Engineer: The target is the IIA component of a PTS family glucose porter from Actinomycetota: MSLTVRAPAAGRVVALDDVPDPVFSGRLIGPGLAIDPNRTGREGSDTAALAPITGTLSKIHPHAYVIVSPEGRAVLVHLGVDTVELDGRGFTVRVAAGDRIRAGDPVISWSPARIEAGGRSPFVPVIALDAKEEALTLPPAGTILAAGDAACTWA

The starting nanobody is: EVQLVESGGRLVRTGGSLRLSCAASGRGFGDYRFGWFRQAPGKEREVVAAIGRPAGDTWHADFVKGRFTISRDNAKNTVYLQMNSLKPEDTAVYYCAAVRLLRDRSNYKAYWGQGTQVTVSS

Here is the predicted structure of the unmutated complex.
């Protein structure tokens, strides 16, 4: 049964190879894609990072979250690179671990522009944890996505 | 935590073959994903290949596809990189890396070896 993974942020699809973190680009977390997010409509204003799938929020940090589908497939969304170092500054969590979440629901408010202004990449890796690479159908790099758009399919 | 020690790097001629080993010590080898990376002087570290846990799904960078093969031996707690048809541009320090998703799966811990030098001569 195929699972649609939806874009947690509006932006341009970036191949994992181009994420400036060798752990992500090296597929050590898992296969997937990343999004180079829009810098918002107002300078530095917050936007919501969305749930990429329907399921249970198994873990939440200010900069990262994991949602597990009813069938046990897990998707990690990581907001920016090295953003764990910020200790939650710039992130507002809207949900709690254990919550039932629908694809497209807001999870975390943040500002990609503010992250970039602080010297960190705002790229958003979206990782299908434990997936085989060939099970994913990924959009071409450069594809423009609105938040909530179908980003990839996990067979 | 895991400690990683690479071995097998040496001087080889263009067209030659070499097998690198990454011995992992510590608990939970089967829970780690592993990768080989390389770094030439003055260049950024780049991924060469990765292998998943414990099913062993593999991924290889396009510039090594068909020439290099990553593998793991869970009984020996060792990860390998078989390198065939070596070219001078493969000259680099090769690093082994291991990643374990923390129990919450929203975070990870990465461990790196100290590297082994591979030099490919004309």
């Amino acid at each position: 049964m195929s699972l649609t993974v939806r874009a947690p942020a509006a932006g341009r699809v970036v191949a994992l190879d181009d994420v400036p973190d060798p752990v992500f680009s090296g597929r050590l977390i898992g296969p997937g894609l990343a999004i180079d997010p829009n810098r918002t409509g107002r300078e530095g204003s917050d936007t919501a990072a969305l749930a990429p799938i329907t399921g249970t929020l198994s873990k939440i940090h200010p900069h990262a979250y994991v949602i597990v589908s009813p069938e046990g497939r897990a998707v990690l969304v990581h907001l920016g690179v090295d953003t764990v170092e910020l200790d939650g500054r710039g992130f507002t969590v809207r949900v709690a671990a254990g919550d039932r979440i629908r694809a497209g629901d807001p999870v975390i408010s943040w500002s990609p522009a503010r992250i970039e202004a602080g010297g960190r990449s705002p790229f958003v890796p979206v990782i299908a944890l434990d997936a085989k690479e060939e099970a994913l159908t990924l959009p071409p790099a450069g594809t423009i996505l609105a938040a909530g758009d179908a980003a990839c399919t996990w067979a | 935590e895991v400690q990683l020690v690479e071995s097998g790097g040496r001087l080889v001629r263009t067209g030659g073959s070499l097998r690198l080993s990454c011995a992992a010590s510590g608990r939970g080898f089967g829970d780690y994903r592993f990768g080989w990376f390389r770094q030439a002087p003055g260049k950024e570290r780049e991924v060469v290949a990765a292998i998943g846990r414990p099913a062993g799904d593999t991924w290889h960078a396009d510039f090594v596809k068909g020439r290099f093969t990553i593998s793991r031996d869970n009984a020996k707690n060792t990860v390998y990189l078989q390198m065939n048809s070596l070219k001078p541009e493969d000259t680099a320090v090769y690093y082994c890396a291991a990643v374990r998703l923390l129990r919450d799966r929203s975070n990870y811990k990465a461990y790196w070896g100290q590297g082994t030098q591979v030099t490919v001569s004309s």

How does it sit?

Analyst: Every structure and outcome here is computed, not measured. Numbering is sequential along each chain, not by antibody convention. The binder's F37, V99, Y108 and W112 cover a hydrophobic target patch formed by P22, V23, F24, L28 and I29. R33 in CDR1 pairs with target D130, while CDR3 reaches the target strand bearing K59 and H61.

Engineer: Call the best design so far the template. In CDR3, R105 touches target L129 and pairs with D130; S106 meets target K59, Y65 and V66 and hydrogen-bonds to H61. Should I expect R105T+S106P to leave binding intact, or change it?

Analyst: Leave it intact, by prediction, so the template stays. Proline lies against the same strands, but threonine makes little contact, and the hydrogen bonds to target H61 disappear. Proline's packing may offset the losses.

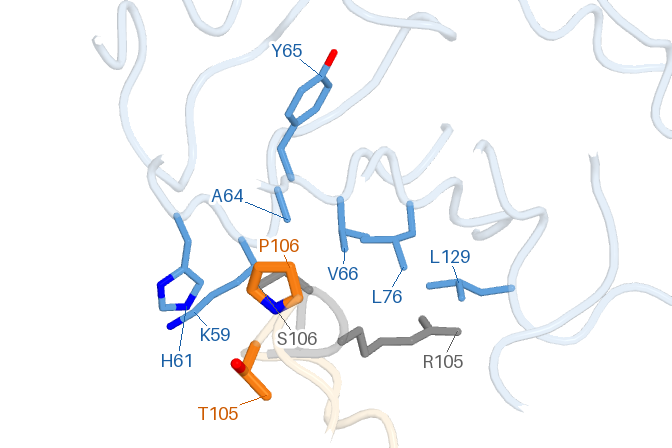
R105T+S106P near target K59, H61 and Y65, with old side chains gray, new ones orange and target residues blue. Dashes in these pictures mark polar contacts in a single prediction; the text follows the consensus of the predictions, so the two can differ.

Engineer: Besides its salt bridge, R33 rests on target L28 and I29. Rate R33F as positive, negative, or null for affinity.

Analyst: Negative, the predictions say. No reliable pose emerges, so the contacts cannot tell us why.

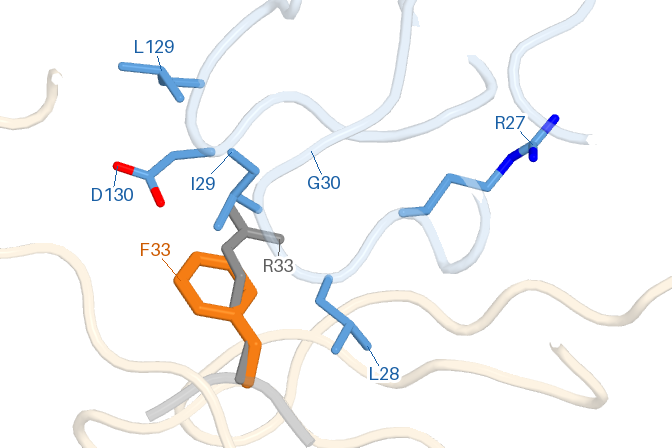
R33F beside target L28, I29 and D130.

Engineer: Nearby in CDR1, G35 only grazes target L28. How would R33I+G35L change the interaction?

Analyst: It would be expected to weaken it. The pose is again uncertain. Lost charge or added bulk could be responsible, and this step doesn't separate them.

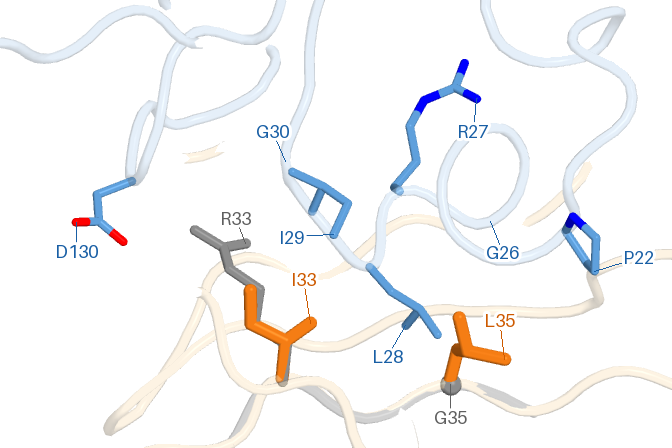
R33I+G35L laid onto the earlier design's pose, near target L28, I29 and D130.

Engineer: V99 in CDR3 sits against target V23 and L28. Is R33K+V99A an upgrade?

Analyst: No, a predicted downgrade, without a dependable pose. Lysine keeps the charge with less reach, and alanine offers less hydrophobic surface; either might matter.

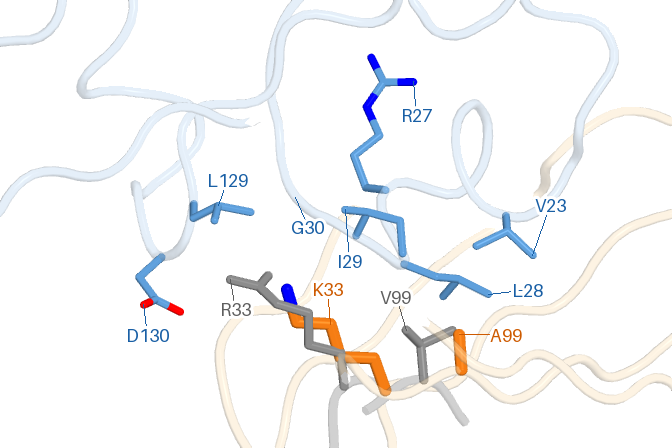
R33K+V99A near target V23, L28 and D130.

Engineer: S106 lies on the target's strands, bonded to H61, which the binder's N107 just brushes. Does S106E+N107I weaken binding?

Analyst: No, it greatly strengthens predicted binding, and the pair enters the template. I107 nestles against target K59, H61, A64 and L76, while E106 makes little contact and binder D104 loses its hold on the strand. The new hydrophobic packing plausibly outweighs the lost hydrogen bonds, though neither change appears alone.

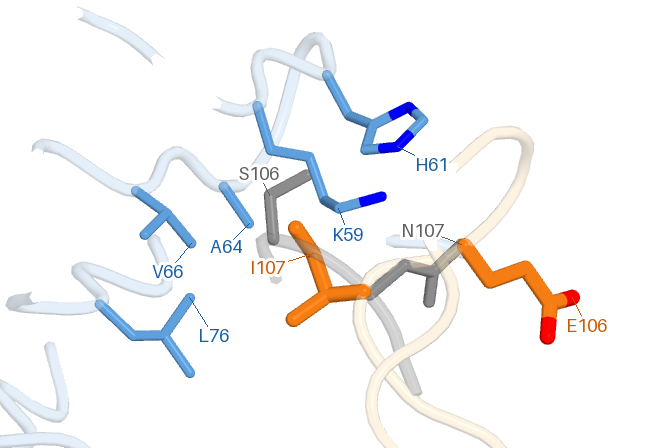
S106E+N107I near target K59, H61, A64 and L76, with the old binder laid onto the new pose.

Engineer: R33 now touches target I29 and still pairs with D130. Is R33L an improvement over this template?

Analyst: No, it's a large step backward in modelled binding. Leucine reaches target L28 but neither I29 nor D130, which may explain the drop.

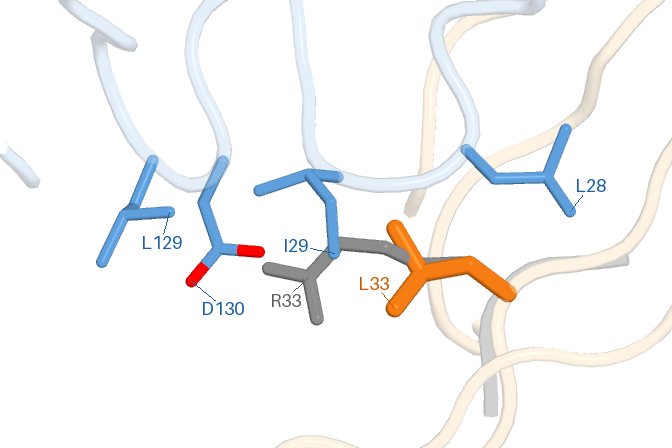
R33L beside target L28, I29 and D130.

Engineer: W59 in CDR2 leans on target R27, and I107 has its strand contacts. Should I expect W59D+I107N to leave binding intact?

Analyst: Expect a change for the worse. D59 sits near the like charge of target E133, and N107 retains only target A64 and L76. Repulsion and thinner packing could both contribute.

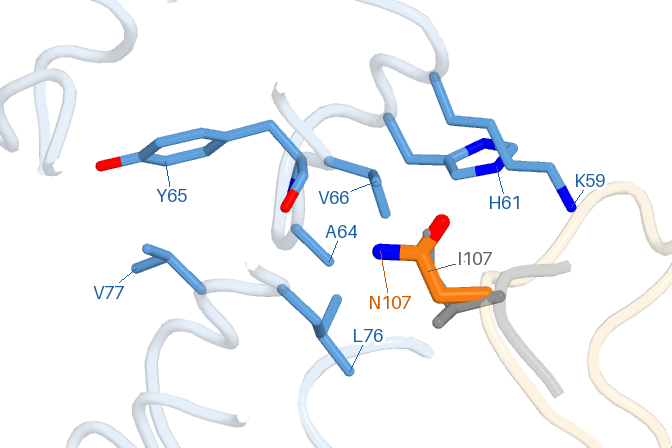
I107N near target K59, H61, A64 and L76.

Engineer: D57 in CDR2 touches target K132. Rate D57W for affinity.

Analyst: Null, most likely, in the predictions. Tryptophan keeps that contact and adds target D130, but the extra surface brings no evident benefit. The template keeps D57.

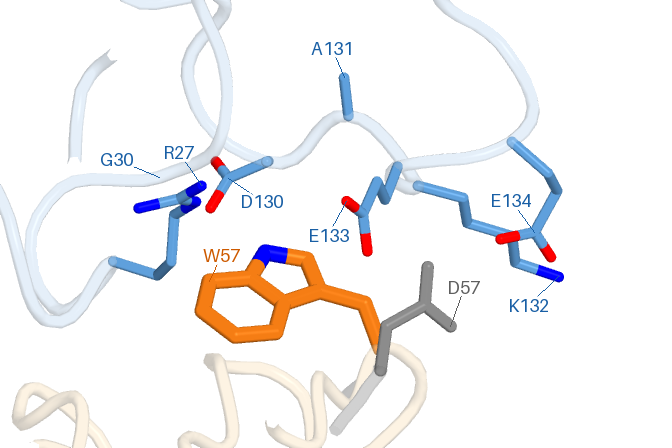
D57W beside target D130 and K132.

Engineer: F34 in CDR1 skims target L28, and V99 rests on it. How would F34L+V99L change the interaction?

Analyst: As modelled, it likely wouldn't, so neither is kept. L34 stays peripheral, while L99 spreads over target V23, L28 and I29. Valine may already cover enough of this patch.

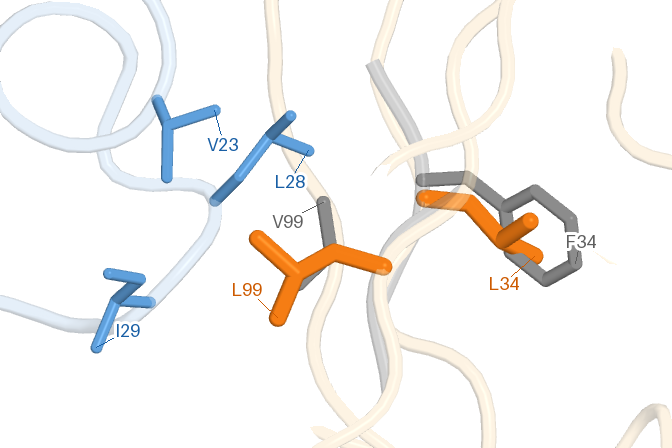
F34L+V99L near target V23, L28 and I29.

Engineer: R103 in CDR3 scarcely reaches target K59. Is R103N an upgrade?

Analyst: Yes, a predicted upgrade, and it joins the template. N103 hydrogen-bonds to K59, and I107 gains contact with target Y65. A neutral acceptor probably suits that lysine better than another positive charge.

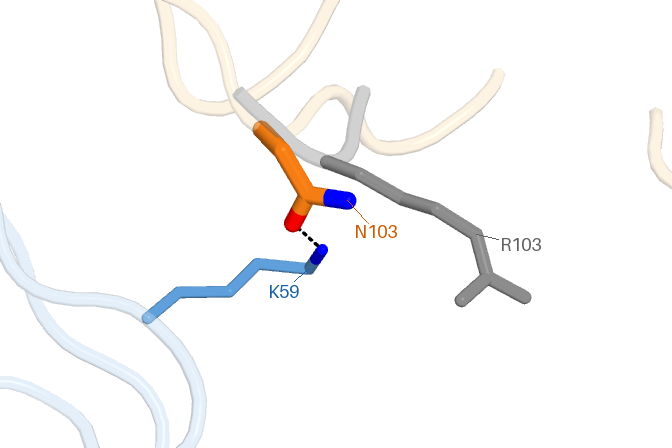
R103N beside target K59.

Engineer: Here R33 contacts target L28 and I29, hydrogen-bonds to the I29 backbone and pairs with D130. Does R33F weaken binding on this template?

Analyst: No, computed binding looks unaffected, though the template keeps arginine. The ring lies against L28, I29 and D130, so the salt bridge is dispensable here. Since the same change hurt earlier, perhaps the revised CDR3 now holds the pose well enough for packing to substitute.

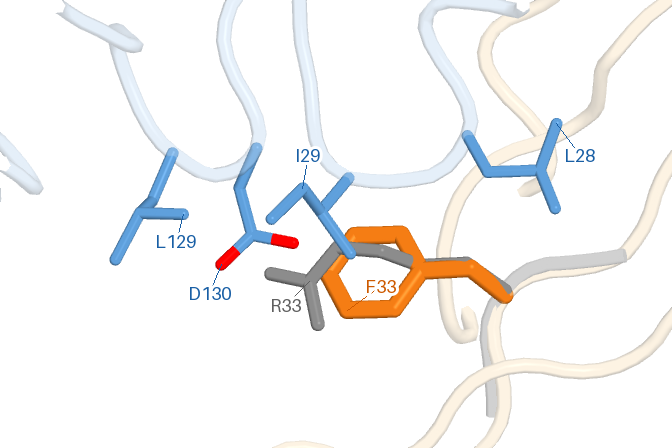
R33F near target L28, I29, L129 and D130.

Engineer: L102 in CDR3 has only a glancing contact with target K59. Is L102T an improvement over the template?

Analyst: Yes, a predicted improvement, and it carries forward. Threonine merely brushes target K59 and H61, so the contacts don't explain the gain.

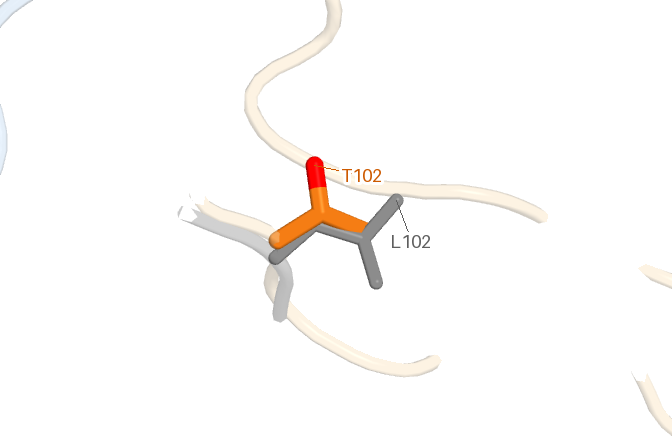
L102T, with no target residue close enough to draw.

Engineer: In CDR2, G56 has no consistent contact, and D57 touches target K132. Should I expect G56D+D57A to leave binding intact, or change it?

Analyst: Change it, for the better, by prediction; this becomes the template. D56 forms a salt bridge with K132. The binder's A57, R53 and P54 settle against target D130, with R53 adding a backbone hydrogen bond. Moving the acid may aim it better while letting the loop approach, but neither change can take sole credit.

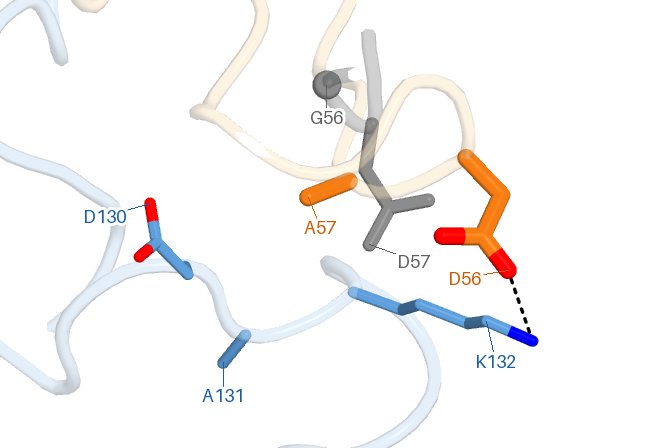
G56D+D57A beside target D130, A131 and K132.

Engineer: With A57 resting on target D130, rate A57F as positive, negative, or null.

Analyst: Negative for predicted affinity. Phenylalanine touches target D130, A131 and K132, but R53 loses its packing and backbone bond to D130, and D56 its packing against K132. The ring probably props this closer-fitting loop away, whereas the earlier loop tolerated tryptophan.

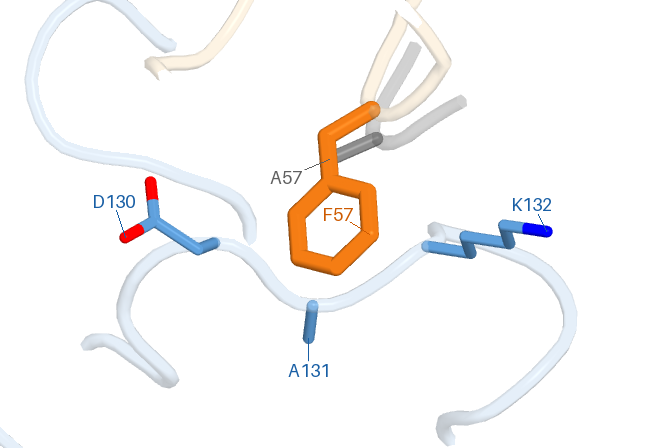
A57F beside target D130, A131 and K132.

Engineer: A57 still meets target D130, and R105 now lies on target V84 and pairs with D87. How would A57T+R105G change the interaction?

Analyst: It isn't expected to change it, so the template stands. T57 touches target D130 and A131. G105 and T102 make backbone hydrogen bonds to target H61, possibly offsetting the lost salt bridges from R105 to D87 and from binder K65 to target E133.

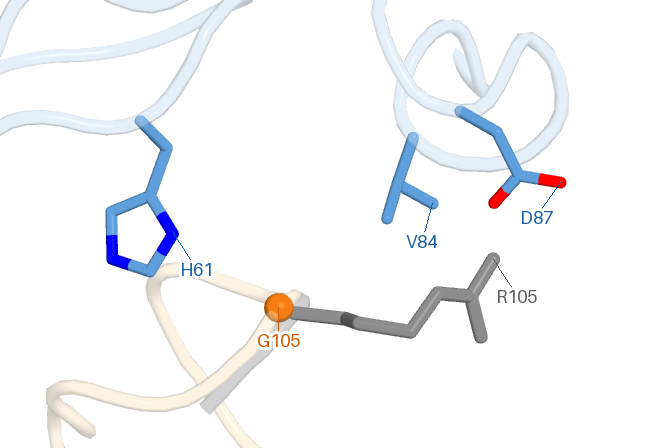
R105G near target H61, V84 and D87.

Engineer: Which design ranks best overall?

Analyst: The one carrying G56D+D57A+L102T+R103N+S106E+N107I. Its predicted binding is far better than the start's, with a confidently modelled interface: EVQLVESGGRLVRTGGSLRLSCAASGRGFGDYRFGWFRQAPGKEREVVAAIGRPADATWHADFVKGRFTISRDNAKNTVYLQMNSLKPEDTAVYYCAAVRLTNDREIYKAYWGQGTQVTVSS

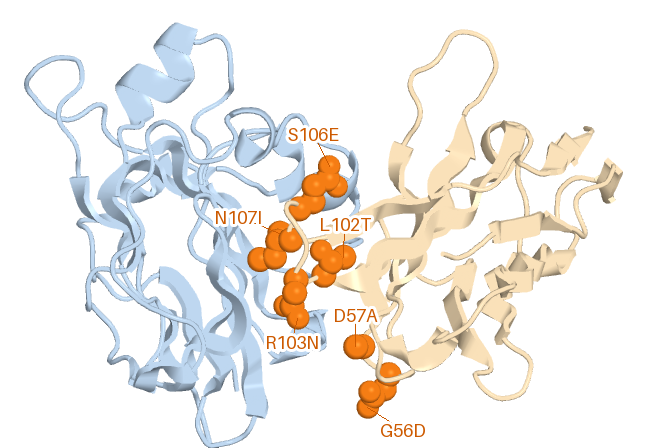
The final complex, with the target pale blue, the binder pale orange and side chains that differ from the start as orange spheres.

Engineer: What does this target want from a binder?

Analyst: The predictions favor hydrophobic or aromatic side chains at binder positions 37, 99, 108 and 112, covering the patch around target V23 and L28. Along the target's strands, they favor a hydrophobic residue such as I107, introduced alongside E106, a neutral hydrogen-bond partner for K59 at 103, and threonine over leucine at 102. Near target D130 and K132, they favor an acid at 56 together with a small residue at 57. Arginine is the dependable choice at 33; phenylalanine matches it only on a later template.

They argue against leucine at 33, a bulky ring at 57 once that loop sits close, and an acid at 59 combined with a polar residue at 107. Extra contact alone, as at 57 or 99, does not ensure better predicted binding.